The target is the CUB domain of mouse CUB and zona pellucida-like domain-containing protein 1.

Target sequence: QLNSTEAEGKSRCTASLGGANLGETHKALVLQLSANENCTWTIERPENRSIRIIFSYIKLDPGSRCETENIKVFDGSSTSGPLLGKACSRNDFVPVFESSSNSMTFQIVTGLTKFPRSVFIFYYFFS

Starting minibinder sequence: GRVTDADIKRARKAAEDEIEEIADEGDPDPIAAFERTIEALEGILRLVRENPGNFTPERAKEHRLRALGKIFFVRYRIRKAKAAQ

Computed backbone of the complex, before any changes:
């Protein structure tokens, strides 16, 4: 499972995500994160289309300065693929990443502080 | 003058900054404040639609999707705020 809907606080955070169903143009995702998490999500479809992901809102502990708390986005179906980039705060200029093929993986790592954490993600498939 | 990529980016950044302020620091009337930001973002969508020759297809698509992503976030926040009333 996705770690959640907007109301969900804690859960297993390694998951596979589907793409938009027939008739949907986009998927939106609200993640609530606890301290000391290392979570990985993979977006994948069998169609041969690329993925564009937009991190529309990121609230992570700004004191980490992207070192201990961040989002990493990888091309492909695992964190072993090429790193497309990092995002770590609302001030990131490039919260948009594109995969080269039909899969993309993003990983969110949180630190130890007691801090309310939320990430809002918007993604879709394109040719 | 003519609407440019820089004009769109400036308008979007202004809306984004306001959204982040409301979301992080609060507002006495967050629903009304968020609704005003949606109006601004929808204005961006109209500017891109009404000026098709001003942008490459790739830039126009980027402008629309960045604005739309923020609209989805703001609509989510409005729903949360209404549910808390």
């Amino acid at each position: 499972q996705l770690n959640s809907t907007e109301a969900e606080g804690k859960s297993r955070c390694t998951a596979s995500l589907g793409g938009a169903n027939l008739g949907e143009t986009h998927k939106a995702l609200v993640l609530q994160l606890s301290a000391n998490e290392n979570c990985t999500w993979t977006i994948e479809r069998p169609e041969n289309r690329s993925i564009r992901i937009i991190f529309s809102y990121i609230k992570l502990d700004p004191g980490s300065r992207c070192e201990t708390e961040n989002i990493k986005v990888f091309d492909g179906s695992s964190t072993s693929g090429p790193l497309l980039g990092k995002a770590c705060s609302r001030n990131d200029f490039v919260p948009v990443f594109e995969s080269s093929s039909n899969s993309m993986t993003f990983q969110i790592v949180t630190g130890l502080t007691k801090f309310p954490r939320s990430v809002f993600i918007f993604y879709y498939f394109f040719s | 003058g003519r609407v440019t990529d820089a004009d769109i980016k400036r308008a979007r950044k202004a809306a984004e900054d306001e959204i982040e302020e409301i979301a992080d620091e609060g507002d006495p009337d967050p629903i009304a404040a968020f609704e005003r930001t949606i109006e601004a973002l929808e204005g961006i969508l109209r500017l891109v639609r009404e000026n098709p020759g001003n942008f490459t297809p790739e830039r126009a698509k980027e402008h629309r999707l960045r604005a739309l992503g923020k609209i989805f976030f703001v609509r989510y926040r409005i729903r949360k705020a209404k549910a808390a009333q």

Every structure and effect described here is a computed prediction, not a measurement.

## Trial 1: D24A

We begin on the binder's first helix, where Asp24 hydrogen-bonds to the target's Tyr57. The D24A variant shows reduced predicted binding, so the starting design remains the current lead. The variant cannot be placed on the target with confidence. Alanine probably costs the binder a useful polar contact, since its side chain has no charge and cannot hydrogen-bond.

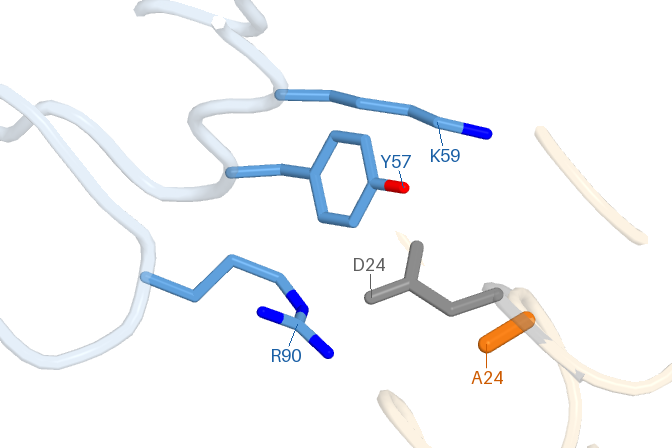
D24A overlaid on the earlier pose, with the old side chain in gray, the new one in orange, and target Tyr57, Lys59 and Arg90 in blue. Only one of the repeated predictions is pictured each time, with dashes for its possible hydrogen bonds; some don't hold up in repeat predictions, and the text doesn't count them.

## Trial 2: A23F

Next door, A23F replaces a binder alanine that rests against the same target Tyr57. Compare the variant with the current lead, and the predicted advantage goes to the lead. No reliable binding arrangement emerges, though we might infer that a large, rigid ring is the wrong shape for this spot.

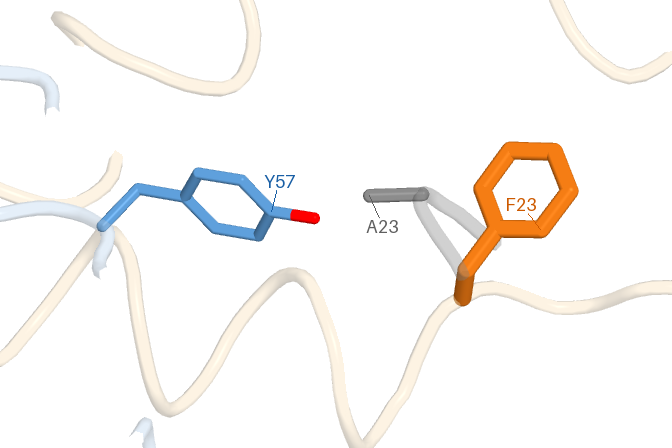
A23F overlaid on the earlier pose, beside target Tyr57.

## Trial 3: L65I and F73A

Now to the binder's third helix. L65I changes a leucine touching target Ile54 and Tyr124, while F73A removes a ring lying against target Tyr57 and Phe120. Together they make for a worse predicted binder, and neither is kept. The variant's placement is uncertain. Losing the aromatic contact is a plausible cause, but we cannot separate that from reshaping the leucine.

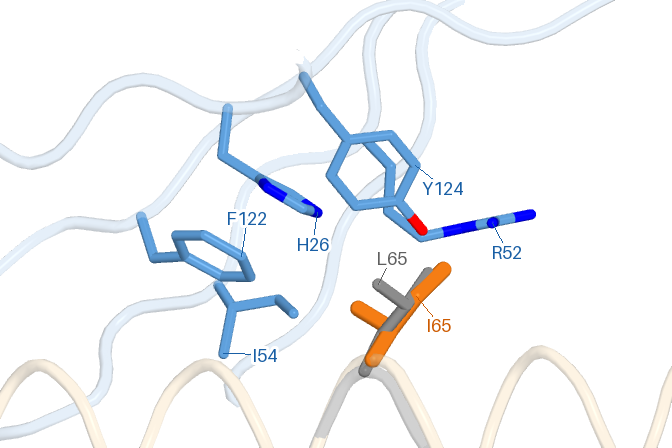
L65I overlaid on the earlier pose, with target His26, Arg52, Ile54, Phe122 and Tyr124.

## Trial 4: E62M and F72H

On the same helix, E62M replaces a glutamate with no consistent target contact, and F72H replaces a ring that meets target His26, Phe120 and Phe122. The predicted binding outlook is strongly positive, and both changes enter the current lead.

Binder Met62 now lies against target Val96, while His72 keeps only the Phe122 contact. A flexible, nonpolar methionine should suit a valine better than a charged glutamate does, but either change, or both, could be behind the gain.

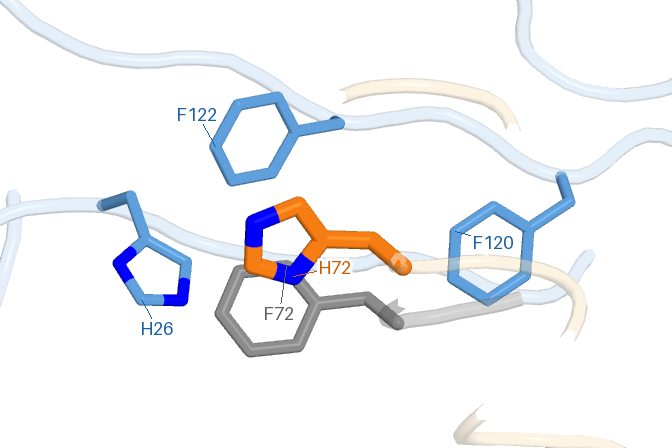
F72H with target His26, Phe120 and Phe122.

## Trial 5: E16N

Back on the first helix, E16N replaces a glutamate that only grazes target Val94. Predicted affinity turns out higher, so we carry this change forward too.

Binder Asn16 nestles against target Asn91 and hydrogen-bonds to its backbone. Nearby, binder Lys9 and Lys13 gain contact with target Asp92, and Arg12 bonds to that residue's backbone. A shorter, neutral side chain may let the helix settle against this loop without repelling its aspartate.

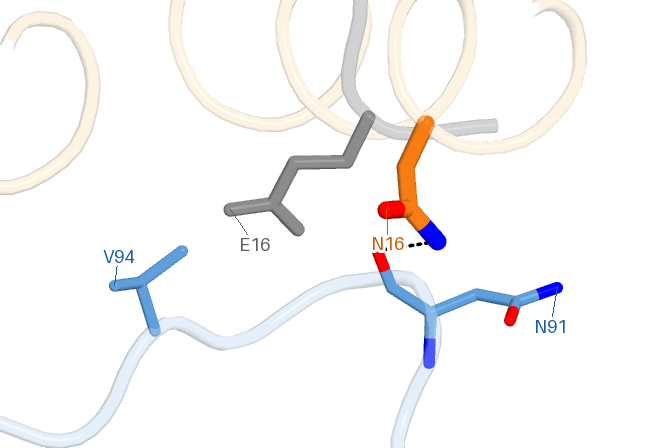
E16N with target Asn91 and Val94.

## Trial 6: E20Q

One turn along, binder Glu20 leans on target Tyr57 and hydrogen-bonds to it. E20Q keeps the shape and removes the charge. This variant shows reduced predicted binding and is set aside.

Gln20 still touches Tyr57, but without the hydrogen bond. Binder Ala23 and Asp24 regain contacts with that tyrosine, while Lys9 and Arg12 let go of target Asp92. The charge may help seat the helix so that it reaches the loop.

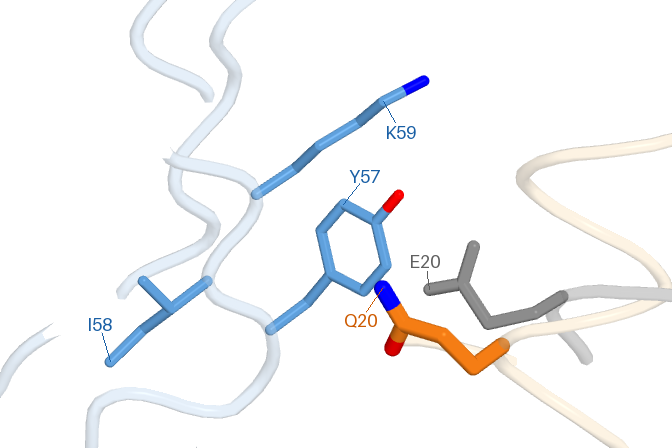
E20Q with target Tyr57, Ile58 and Lys59.

## Trial 7: K61N

On the third helix, binder Lys61 has mixed company: it forms a salt bridge with target Glu98 but sits near the positively charged target Arg52. Set K61N against the current lead, and predicted binding favors the lead.

Asn61 merely brushes Arg52, the salt bridge is gone, and binder Lys9 and Arg12 lose their contacts with target Asp92. The lysine's attraction to Glu98 seems to outweigh the repulsion beside it.

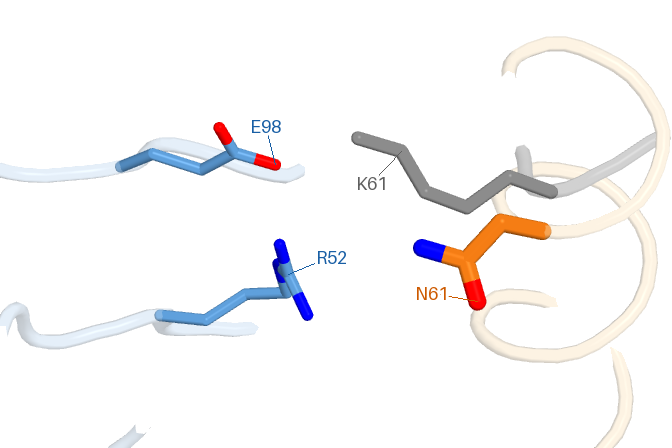
K61N with target Arg52 and Glu98.

## Trial 8: K70D

Farther along that helix, binder Lys70 hydrogen-bonds to the backbone of target Ser56 and lies against both Ser56 and Val94. Reversing its charge with K70D makes for a far worse predicted binder, and we keep the lysine.

The variant has no dependable placement. Aspartate is probably too short to reproduce the packing, and its charged side chain cannot donate a hydrogen bond to a backbone carbonyl.

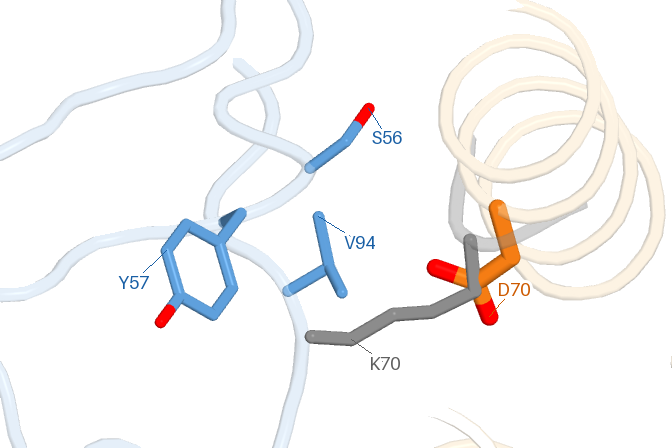
K70D with target Ser56, Tyr57 and Val94.

## Trial 9: R12K

R12K exchanges one positive residue for another on the first helix, where binder Arg12 hydrogen-bonds to the backbone of target Asp92. The predicted binding outlook is negative, so arginine stays.

Lys12 finds no lasting partner, and binder Lys9 shifts from target Asp92 to Phe93. Charge alone appears insufficient here. Arginine's longer reach and broad hydrogen-bonding tip may be what the loop requires.

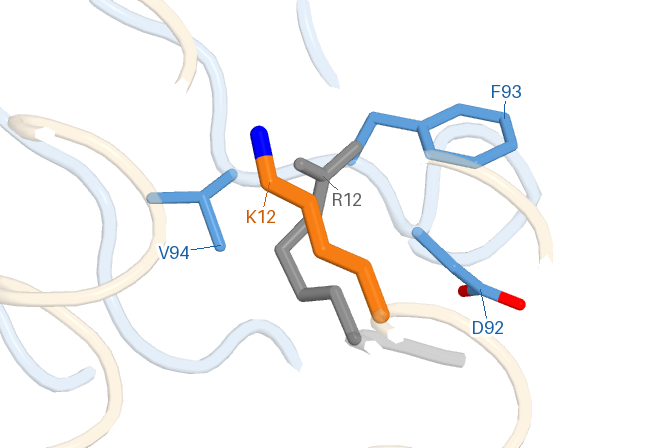
R12K with target Asp92, Phe93 and Val94.

## Trial 10: A23I

With A23I we return to binder Ala23, which makes no consistent target contact in the current lead. Computed affinity comes out higher, and this variant becomes the current lead.

Ile23 reaches target Tyr57, although binder Glu20 gives up its hydrogen bond to that residue. Recall that phenylalanine fared worse here, albeit in the starting design. A medium-sized, branched side chain may fill the gap where a rigid ring fits poorly.

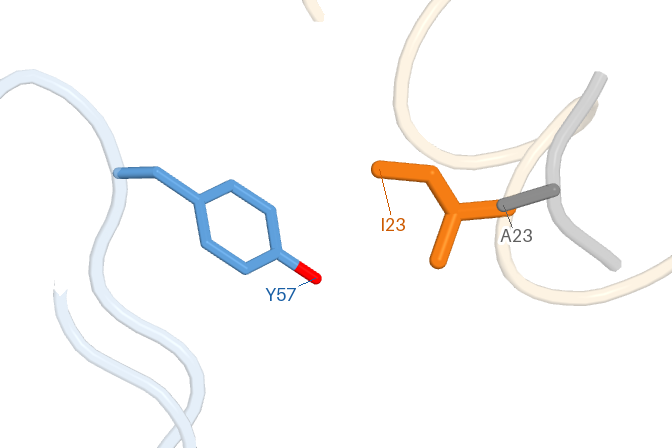
A23I with target Tyr57.

## Trial 11: L65A

L65A shortens binder Leu65, on the third helix, which now rests against target Arg52 and Ile54. The variant shows sharply reduced predicted binding and is dropped.

Its position on the target is unresolved. Leucine probably covers Ile54 and the hydrocarbon stem of Arg52, a nonpolar surface that alanine's lone methyl group would leave exposed.

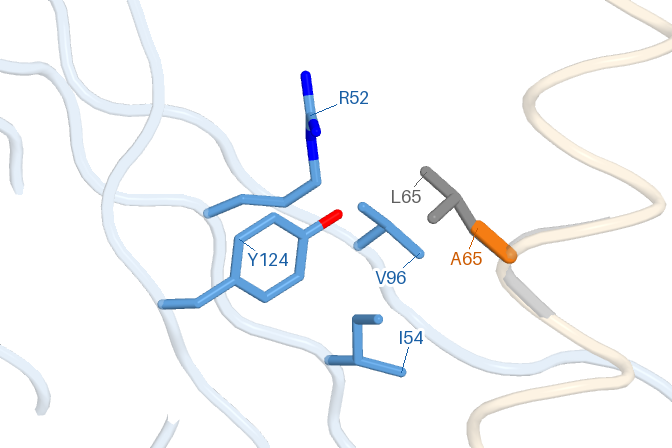
L65A overlaid on the earlier pose, with target Arg52, Ile54, Val96 and Tyr124.

## Trial 12: F73Y

F73Y adds a hydroxyl to binder Phe73, whose ring contacts target Tyr57 and Phe120. Against the current lead, predicted binding is roughly a tie, and phenylalanine stays. Tyr73 touches the same partners, which suggests that the ring does the work and the hydroxyl is simply tolerated.

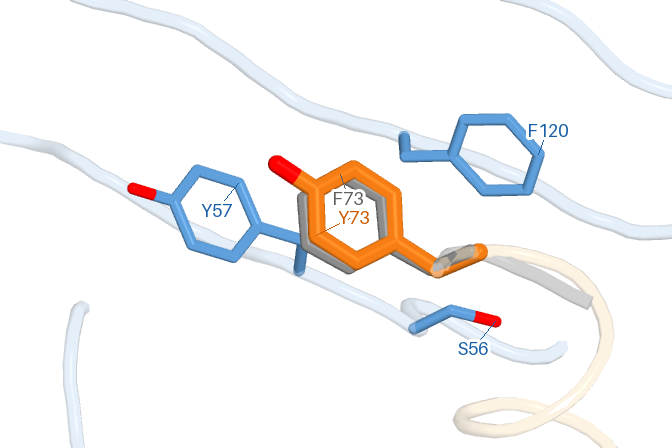
F73Y with target Ser56, Tyr57 and Phe120.

## Trial 13: N16K and H72A

Here both binding helices change. N16K replaces the asparagine bonded to the backbone of target Asn91, and H72A removes the ring touching target Phe122. The pair makes for a much worse predicted binder, so neither goes forward.

There is no trustworthy arrangement to inspect. Lysine may be too long for the loop contact and alanine too small to reach Phe122, but we cannot say how the loss divides between them.

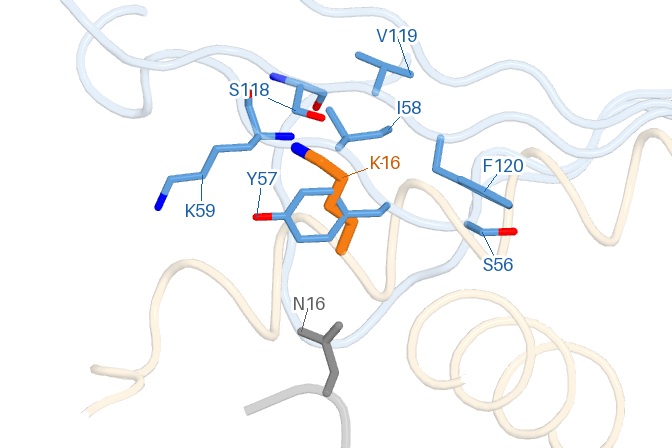
N16K overlaid on the earlier pose, with target residues including Ser56, Tyr57, Lys59 and Phe120.

## Trial 14: E20R and K61S

E20R reverses the charge of binder Glu20, now only skimming target Tyr57. K61S replaces the lysine that pairs with target Glu98 near Arg52. The computed binding outlook is negative, and the current lead stands.

Arg20 hydrogen-bonds to the backbone of target Ile58, but Ser61 has no stable partner, and binder Asn16 loses its hold on target Asn91. The missing salt bridge could contribute, as with K61N, though this trial isolates neither change.

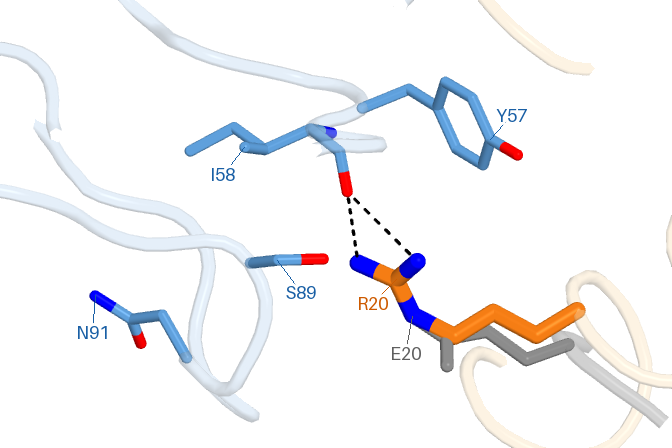
E20R with target Tyr57, Ile58, Ser89 and Asn91.

## Trial 15: Y76M

Toward the end of the third helix, binder Tyr76 lies against target Val30 and Phe120. Following Y76M, predicted affinity turns out far lower, so we retain the tyrosine.

The variant cannot be positioned reliably. Methionine is hydrophobic, so the loss suggests that this patch needs something more specific, perhaps a broad, flat ring.

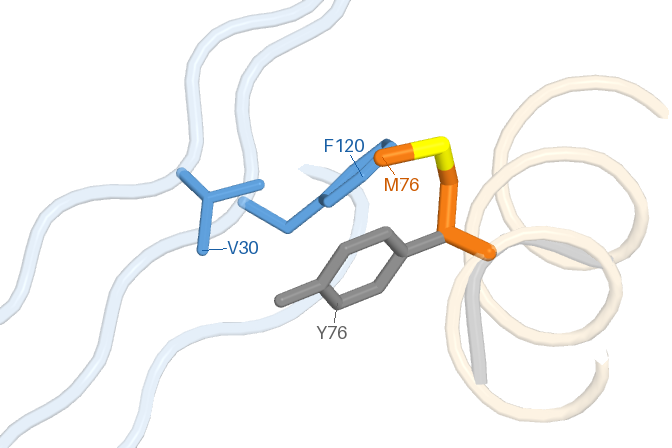
Y76M overlaid on the earlier pose, with target Val30 and Phe120.

## Trial 16: R66I

On the same helix, binder Arg66 stretches along target Phe93 and Val94 and hydrogen-bonds to the Val94 backbone. The R66I variant shows greatly reduced predicted binding and is not kept.

Ile66 retains only the packing against Val94, and binder Asn16 loses its contacts with target Asn91. Arginine appears to secure this loop with both its long stem and its polar tip, and isoleucine can replace only part of that.

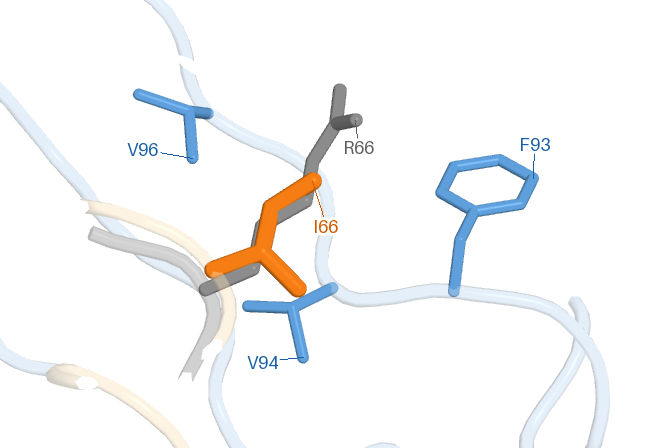
R66I with target Phe93, Val94 and Val96.

## What this target wants

The best design in the series is the variant from trial 10, carrying E16N, A23I, E62M and F72H. It is predicted to bind far better than the start, and its interface is modelled with confidence.

Final sequence: GRVTDADIKRARKAANDEIEEIIDEGDPDPIAAFERTIEALEGILRLVRENPGNFTPERAKMHRLRALGKIHFVRYRIRKAKAAQ

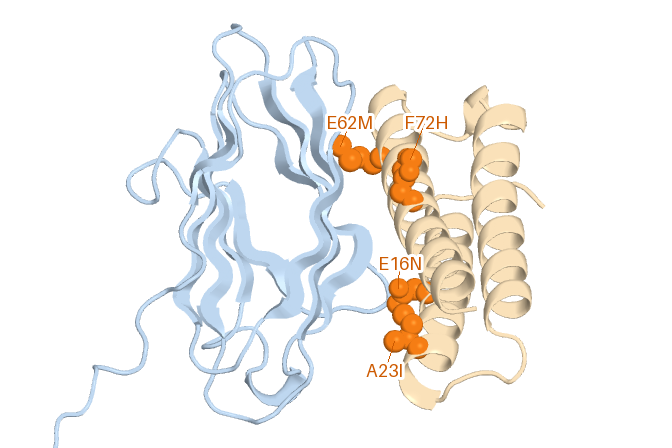
The whole final complex, with the target in pale blue, the binder in pale orange, and side chains that differ from the start as orange spheres.

The predictions favor a binder whose third helix covers the target's strands with substantial, largely nonpolar side chains. That means leucine at binder position 65 against Arg52 and Ile54, phenylalanine or tyrosine at 73 against Tyr57 and Phe120, and tyrosine at 76 against Val30 and Phe120. Binder Met62 and His72 are favored as a pair, with their separate contributions unknown.

Around that core, the predictions favor polar contacts, especially with the target's backbone. Binder Arg12, Asn16 and Arg66 hold the target loop from Asn91 to Val94, while binder Lys70 and the untested Gly69 bond to target Ser56. Salt bridges join binder Lys61 to target Glu98 and binder Asp24 to target Lys59. Beside target Tyr57, the preferred binder residues are isoleucine at 23 and glutamate at 20.

As for what to avoid, the largest predicted losses from single changes come from shrinking Leu65, replacing Tyr76 with methionine, making position 70 acidic, or trading Arg66 for isoleucine. The predictions also disfavor phenylalanine at 23, removing the charge at 20, 24 or 61, and even the conservative swap of lysine for Arg12.